# Fitting a helical minibinder to PduE

How do you cover a greasy surface without stranding the charges scattered through it? That is the problem posed by this mostly helical site on PduE, the small subunit of propanediol dehydratase from Bacillota. Its leucines, isoleucines and aromatic rings lie beside arginines, carboxylates and amides, and any polar group that a binder shields from water needs a replacement partner.

Target sequence: MDLYPLKEKHPNIIKSKSHKNLNEITLEAIVSGEVTSEDIKISKEVLVLQAEVARQEGKIQLAQNFIRSAELINIPDTRILEIYNMLRPYRSTEEELKALSMELKNQYDAQVCADFIEETLHVYKKRDLLKH

Starting binder, 73 residues: NKSFVKMFGYSLAPKLAVFIGAIVSVKKKNGDEVDKEELEEAIELAEEVLEEAKKKGDTESVEVMESVLKDLQ

Predicted starting complex, target first:
Amino acid sequence: MDLYPLKEKHPNIIKSKSHKNLNEITLEAIVSGEVTSEDIKISKEVLVLQAEVARQEGKIQLAQNFIRSAELINIPDTRILEIYNMLRPYRSTEEELKALSMELKNQYDAQVCADFIEETLHVYKKRDLLKH
Amino acid sequence: NKSFVKMFGYSLAPKLAVFIGAIVSVKKKNGDEVDKEELEEAIELAEEVLEEAKKKGDTESVEVMESVLKDLQ
Repeated sequence: MDLYPLKEKHPNIIKSKSHKNLNEITLEAIVSGEVTSEDIKISKEVLVLQAEVARQEGKIQLAQNFIRSAELINIPDTRILEIYNMLRPYRSTEEELKALSMELKNQYDAQVCADFIEETLHVYKKRDLLKH
Repeated sequence: NKSFVKMFGYSLAPKLAVFIGAIVSVKKKNGDEVDKEELEEAIELAEEVLEEAKKKGDTESVEVMESVLKDLQ
């Protein structure tokens, strides 16, 4: 796992705070069942720090993508694909997209993702792309 | 050192590509201009994931990334 440039700018922070946990978040640890919600939080926090570093370097799109990734890391792969399908034209009702936005906020603490779903709902109402 | 798959990892990079693909698609449906840098980075990310998925024989991810790339263009 390569950590965008925390190793270069903040090497002691990575080693002292999360080094053991980052190395222990492996396929083997997941198979053993010993990866905890605290370990997942640490990964999310690292992505947020990477976003700040990217922003300070003027890489605004990369910073946005690190923030998005911090929200997506805890959403299951299968749910991401379901969401993508729900966002095709004529696939979801207003009520379904409102419920999705609330799920993202409340279950996954994914505010940026939820805001995008609300924006999508607005566009689809305006462009008549909702499921009838 | 700018490999998106190395930055985000193979488990996360496809999720990000899917989400960005959705964002670009909605902007296009609204008639919004898509930021050139945002679009270029999204295409590069999706192409890197597609290439890695092919190497791994991950046919499901190949199909998803091909769909995402179609939405980006």

All structures and binding effects here come from computer models, and none has been checked by experiment. Each mutant is built on and compared with the template, meaning the best design so far. Edited residues always belong to the binder, and the residues they contact belong to the target.

## 1. V26->A, E60->D, V68->T

Binder V26, on helix 2, rests against target F116, T120 and V123. On helix 4, E60 grazes target L81 and V68 meets Y84.

The mutant is predicted to bind far worse, with no reliable pose to inspect. Shrinking one valine and making another polar probably weakens both hydrophobic contacts, though the edits cannot be separated.

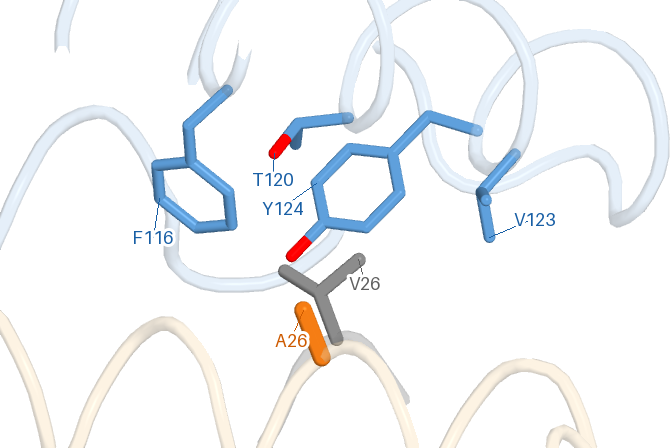
V26->A overlaid on the template pose near target F116, T120, V123 and Y124, with the old side chain gray, the new one orange and the target blue. Each close-up shows one of several predicted models, with close polar atoms joined by dashes; the text counts only contacts that most of the models share.

## 2. M7->K, V18->K

M7 on helix 1 lies against target Y4, L62 and F66, while V18 on helix 2 covers I80 and Y84.

The modelled interaction gets much weaker, and the binder finds no convincing placement. Both lysines would bring charge into nonpolar surroundings, likely with little to repay the loss of water.

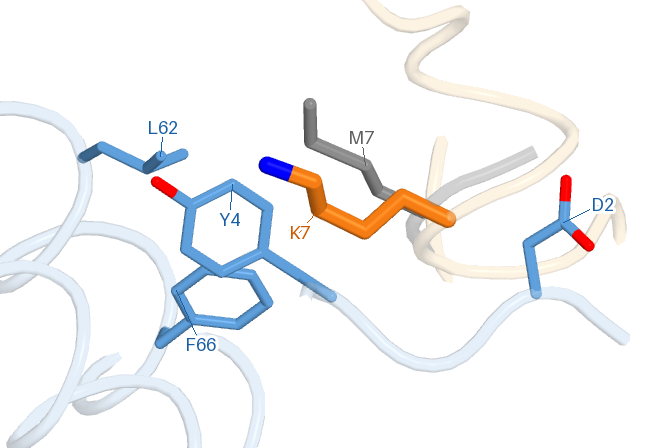
M7->K overlaid on the template pose, with target D2, Y4, L62 and F66.

## 3. E37->K, V68->K

E37 on helix 3 touches target Q61, and V68 sits against the target's Y84 ring.

Predicted binding is again far worse, and the pose is uncertain. Lysine may be a poor substitute for a compact valine beside that ring, but the charge reversal at 37 could also contribute.

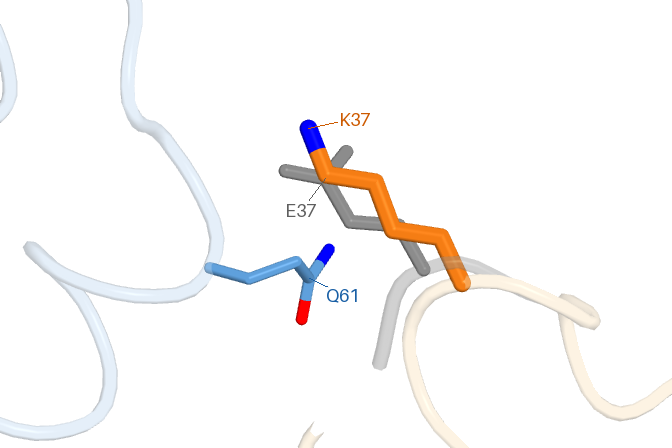
E37->K overlaid on the template pose, beside target Q61.

## 4. M7->N, I23->F, V68->M

M7 contacts target Y4, L62 and F66. I23 on helix 2 leans on R68 and F116 of the target, and binder V68 on Y84.

This combination is predicted to bind much worse, and no dependable complex emerges. Asparagine probably cannot replace methionine's nonpolar reach, while the two larger side chains may crowd their neighbors.

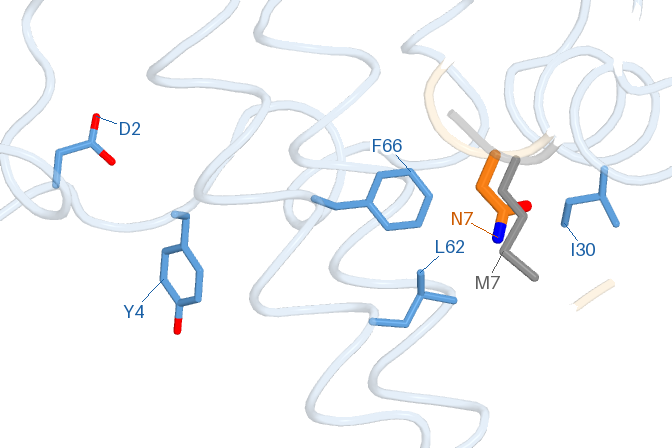
M7->N with target D2, Y4, I30, L62 and F66.

## 5. F19->Y, I20->Q, V26->L

All three are on helix 2. F19 nestles among target R68, L72, C113 and F116, I20 only brushes N65 and R68, and V26 meets F116, T120 and V123.

The modelled interaction gets stronger, so this mutant becomes the template. Y19 keeps the old ring's partners, Q20 hydrogen-bonds to target N65, and L26 extends to E119 and Y124. Elsewhere, binder S67 gains a hydrogen bond to target Y84, and binder D32 no longer sits close to the like-charged E119. Wider coverage and better polar matching are plausible explanations, but no single edit can claim the gain.

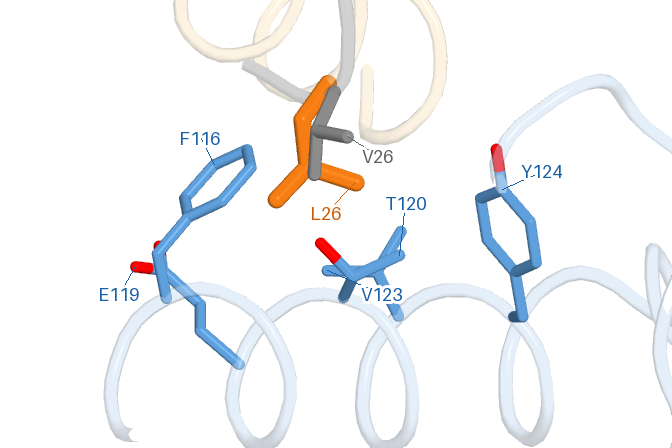
V26->L with target F116, E119, T120, V123 and Y124.

## 6. P14->L, K56->R

Neither P14, early in helix 2, nor K56 on helix 3 has a lasting contact with the target.

The pair is predicted to bind better, and both edits join the template. L14 now reaches target L81, while R56 still has no steady partner. Leucine adds nonpolar contact and restores the backbone NH that proline lacks, which may steady the helix. That makes it the likelier contributor, although it is not tested alone.

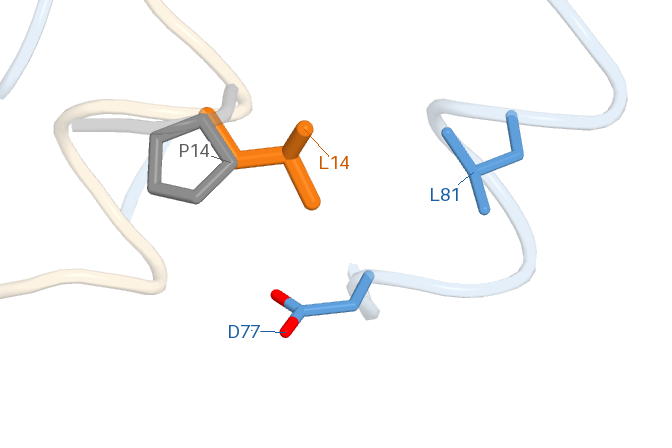
P14->L beside target D77 and L81.

## 7. K15->F, Y19->W

K15 on helix 2 donates hydrogen bonds to the backbone of target L72, I73 and I75, forms a salt bridge with D77, and lies along L72 and I80. Y19 contacts R68, L72, C113 and F116.

Modelled binding becomes far weaker, and the binder adopts a different pose. F15 now meets target L72, Y84 and L87, while W19 touches L87, F116 and I117 and hydrogen-bonds to T120. A phenyl ring cannot satisfy backbone carbonyls or a carboxylate, so losing the lysine probably removes what holds the helix in register.

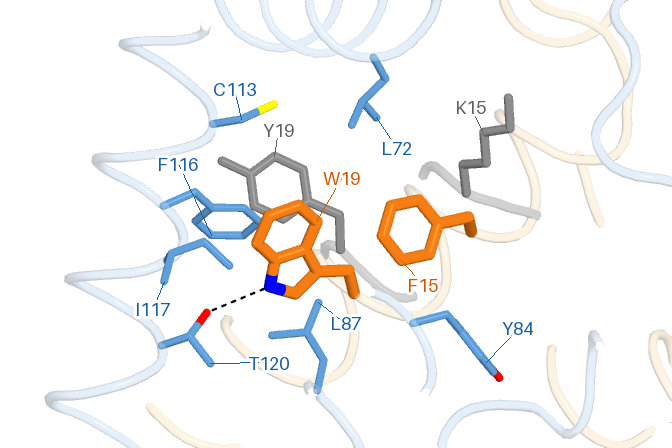
K15->F and Y19->W with target L72, Y84, L87, C113, F116, I117 and T120.

## 8. L26->V, R56->A

L26 spans target F116, E119, T120, V123 and Y124. R56 makes no steady target contact.

Predicted binding is about the same, and the template stays. V26 gives up E119 and Y124 but holds the rest, and A56 makes no lasting contact either. Unless the edits offset each other, either aliphatic residue suffices at 26, which cautions against crediting leucine for mutant 5.

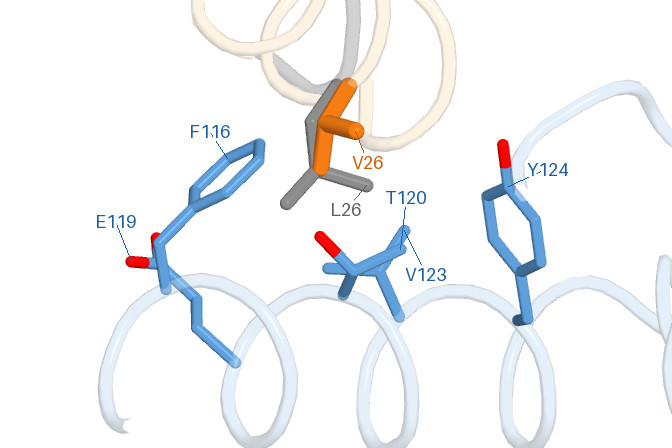
L26->V with target F116, E119, T120, V123 and Y124.

## 9. L26->F, E41->L, S67->D

L26 covers the target patch around F116 and V123. E41 on helix 3 hydrogen-bonds to target Q61 and N65, and S67 on helix 4 to Y84.

This mutant is predicted to bind worse, and its pose shifts. F26 loses target Y124, L41 touches L62, and D67 forms a salt bridge with R88. Binder F8 also slips off target N65 and S69. The new ion pair apparently does not make up for the lost hydrogen bonds and altered seating.

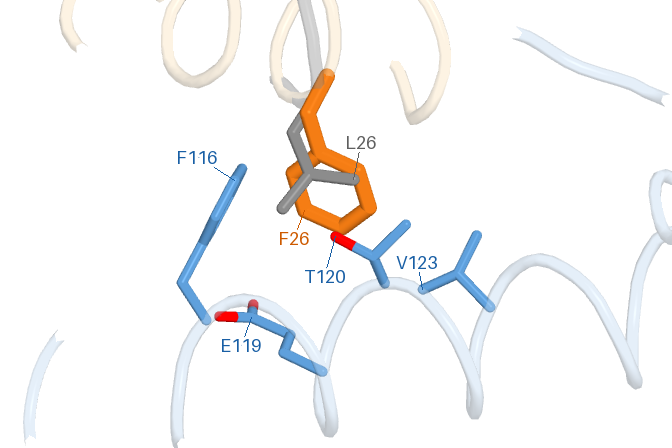
L26->F with the template overlaid on the mutant's pose, showing target F116, E119, T120 and V123.

## 10. Y19->W, Q20->M

Y19 sits among target R68, L72, C113 and F116, and neighboring Q20 hydrogen-bonds to N65.

The modelled interaction is essentially unchanged, so neither edit is kept. W19 loses R68 but reaches target I80, I83, L104 and I117, while M20 only skims N65. The pocket seems to have room for an indole, which points to K15->F as the main trouble in mutant 7. Any benefit from the deeper packing may be cancelled by the lost hydrogen bond.

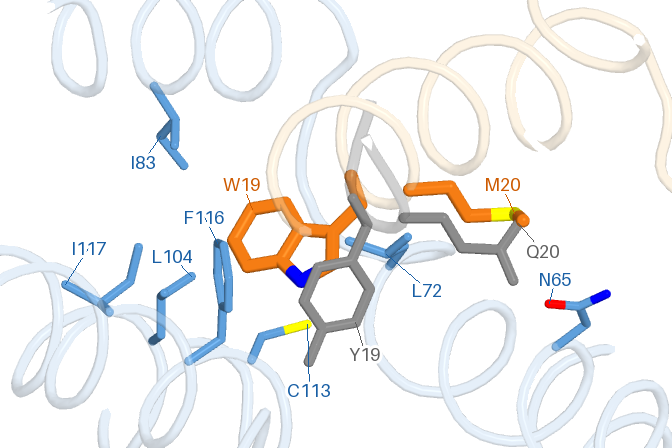
Y19->W and Q20->M with target N65, L72, I83, L104, C113, F116 and I117.

## 11. Y10->K, K15->T, N30->W

Along helix 2, Y10 has no steady partner, and K15 engages target D77 and the nearby backbone. N30 touches target V123 and hydrogen-bonds with K126 and R127.

Binding is predicted to be far worse, with no trustworthy pose. Threonine is probably too short to reach the lysine's partners, and tryptophan may disrupt the polar contacts at the other end of the helix.

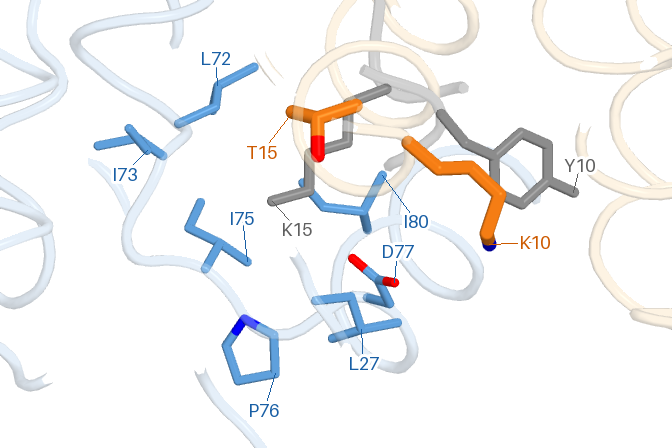
K15->T and Y10->K with target L27, L72, I73, I75, P76, D77 and I80.

## 12. F4->M, K15->I, K29->M

Binder F4 on helix 1 grazes target N65. K15 holds its polar network around target D77, and K29, late in helix 2, lies against P89, Y124 and L129.

The modelled interaction weakens sharply, and the binder's position becomes uncertain. Isoleucine could mimic the lysine's hydrocarbon stem but not its ammonium tip. That fits the other replacements at 15, although each comes with additional edits.

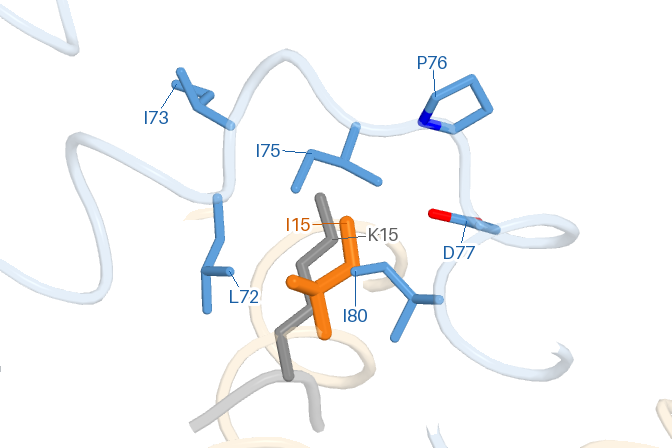
K15->I with target L72, I73, I75, P76, D77 and I80.

## 13. K2->R, S11->G, L26->N

K2, in the binder's opening loop, has no lasting contact. S11 on helix 2 hydrogen-bonds to target D77, and L26 covers F116, E119, T120, V123 and Y124.

The mutant is predicted to bind much worse. R2 finds no steady partner, G11 hardly reaches D77, and N26 retains only F116. Binder K29 also loses target Y124 and L129. An amide probably suits this largely nonpolar patch poorly, and glycine may loosen the helix as well as removing a hydrogen bond.

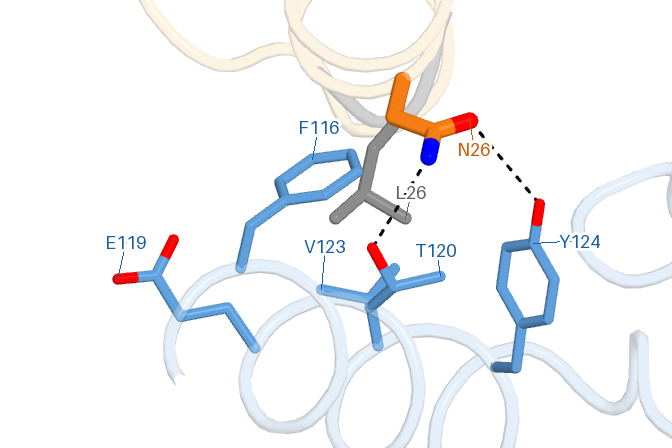
L26->N with target F116, E119, T120, V123 and Y124.

## 14. M7->V, Y19->F, L26->F

M7 touches target L62 and F66, Y19 sits between R68, L72, C113 and F116, and L26 reaches from F116 to Y124.

Here the modelled interaction gets far weaker. V7 keeps only F66, F19 keeps L72 and C113, and F26 misses Y124. Binder K29 comes away from its partners, and binder D32 again approaches target E119. The starting design accommodates F19, so a likelier cause is the rigid ring at 26 displacing the helix end, perhaps compounded by the shorter residue at 7.

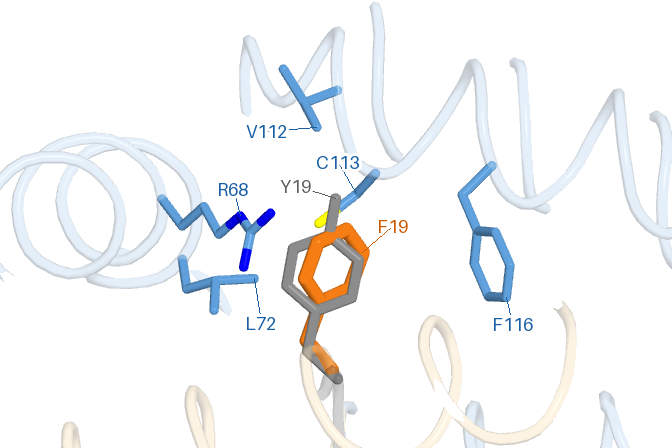
Y19->F with target R68, L72, V112, C113 and F116.

## 15. I23->W, L26->H, V68->L

Binder I23 and L26 share target F116, with L26 continuing toward V123 and Y124. Binder V68 rests on Y84.

The result is a design predicted to bind far worse. W23 still touches F116, and L68 keeps Y84 and adds a backbone hydrogen bond to it, but H26 holds only T120 and V123. A polar ring beside a bulky indole probably fits the surface around F116 less well than the aliphatic pair.

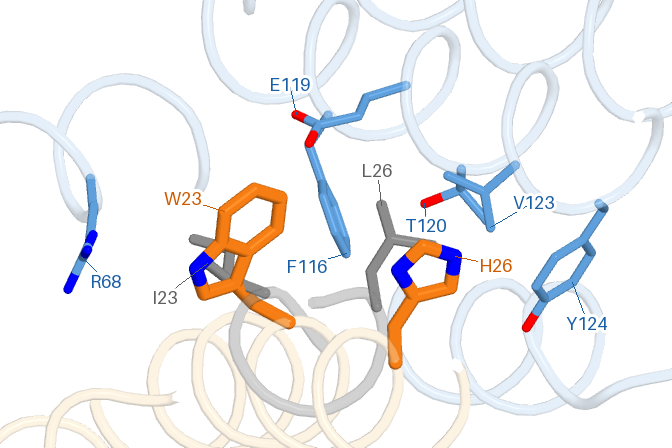
L26->H and I23->W with target R68, F116, E119, T120, V123 and Y124.

## 16. L12->H, E60->F

L12 on helix 2 tucks against target L47, S69, L72 and I73. E60 on helix 4 touches L81.

The modelled interaction gets weaker. H12 hydrogen-bonds to target S69 but loses L72 and I73, and binder M7 and F8 shed contacts nearby. F60 keeps L81 and adds E82. One hydrogen bond seems a poor exchange for leucine's fit in this hydrophobic corner, though F60 may share the blame.

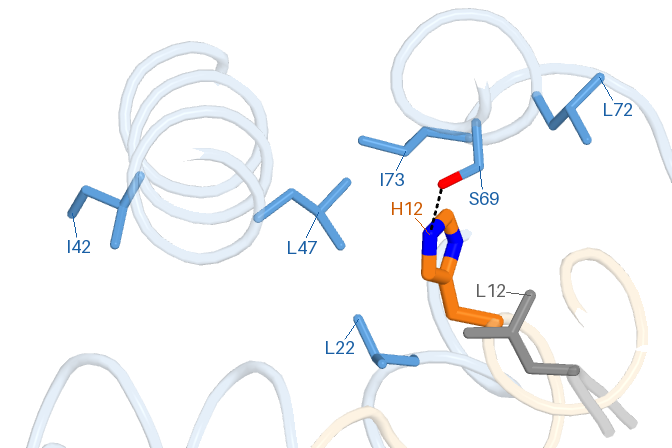
L12->H with target L22, I42, L47, S69, L72 and I73.

## 17. M7->Q, F8->Y, E41->R

On helix 1, M7 meets target L62 and F66, and F8 meets N65, F66 and S69. E41 hydrogen-bonds to Q61 and N65.

This set is predicted to bind worse. None of the new residues holds a steady contact, and binder L12 loses target L47 and L72. Added polarity may draw helix 1 off its hydrophobic seat, while arginine cannot accept hydrogen bonds as glutamate does.

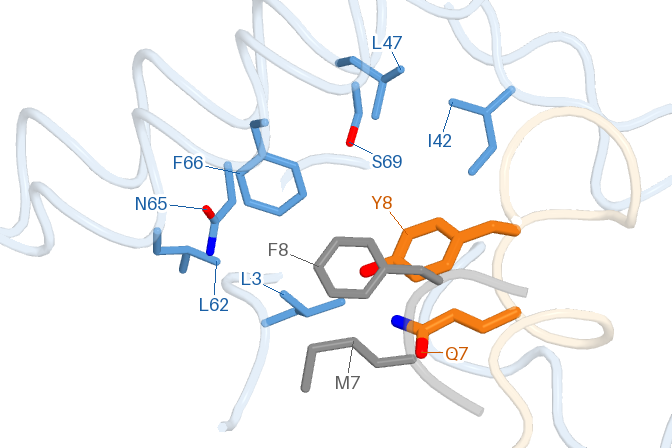
F8->Y and M7->Q with target L3, I42, L47, L62, N65, F66 and S69.

## 18. S11->N, E41->D

S11 hydrogen-bonds to target D77, and E41 to Q61 and N65.

Predicted binding shows no clear change, so the template stands. N11 keeps the bond to D77, and D41 keeps the one to N65 while still touching Q61. Both swaps preserve the kind of polar group on offer, which probably explains the tolerance.

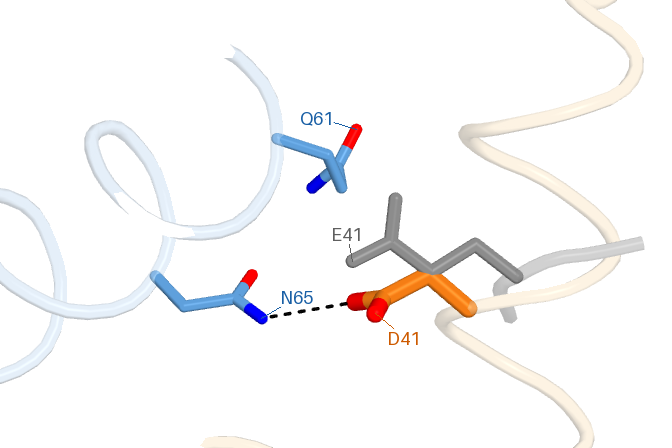
E41->D beside target Q61 and N65.

## 19. Q20->A, G31->N

Q20 hydrogen-bonds to target N65, and G31, in the loop after helix 2, only brushes R127.

The mutant is predicted to bind about as well as the template and is not adopted. A20 loses the hydrogen bond and skims target R68, while N31 remains marginal. Together with mutant 10, this suggests that the bond from position 20 is dispensable.

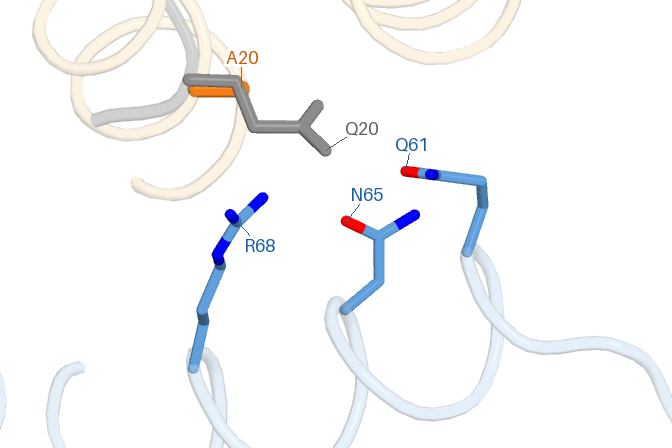
Q20->A with target Q61, N65 and R68.

## What the predictions favor

The best design overall is mutant 6, which carries P14->L, F19->Y, I20->Q, V26->L and K56->R. It is predicted to bind better than the start, with a confidently modelled interface.

Final sequence: NKSFVKMFGYSLALKLAVYQGAIVSLKKKNGDEVDKEELEEAIELAEEVLEEAKKRGDTESVEVMESVLKDLQ

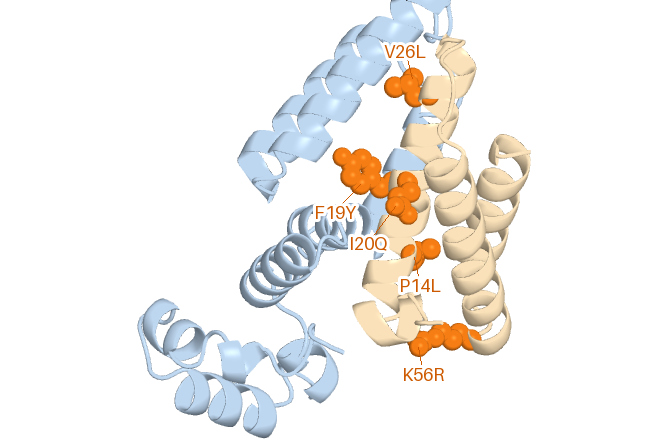
The final complex, with the target pale blue, the binder pale orange and side chains that differ from the start as orange spheres.

Helix 2 carries most of the interface. The predictions favor keeping binder K15, whose tip pairs with target D77 and the adjacent backbone, with a hydrogen-bond donor such as serine or asparagine at 11. Around it they favor aliphatic residues: L12 against target L72 and I73, L14 against L81, and V18 against I80 and Y84. Position 19 suits an aromatic ring, with room for tryptophan near target C113 and F116. Further along, the models prefer isoleucine at 23 and leucine or valine at 26.

On the flanks, they favor nonpolar M7 and F8 over target F66, an acidic residue at 41 facing Q61 and N65, and valine at 68 against Y84. Binder positions 20 and 56 look permissive.

Avoid removing the lysine at 15, putting polar or charged groups on the hydrophobic patches, and placing rings at 23 or 26. Every mutant combines edits, so these preferences are inferences, and an extra contact does not by itself mean stronger predicted binding.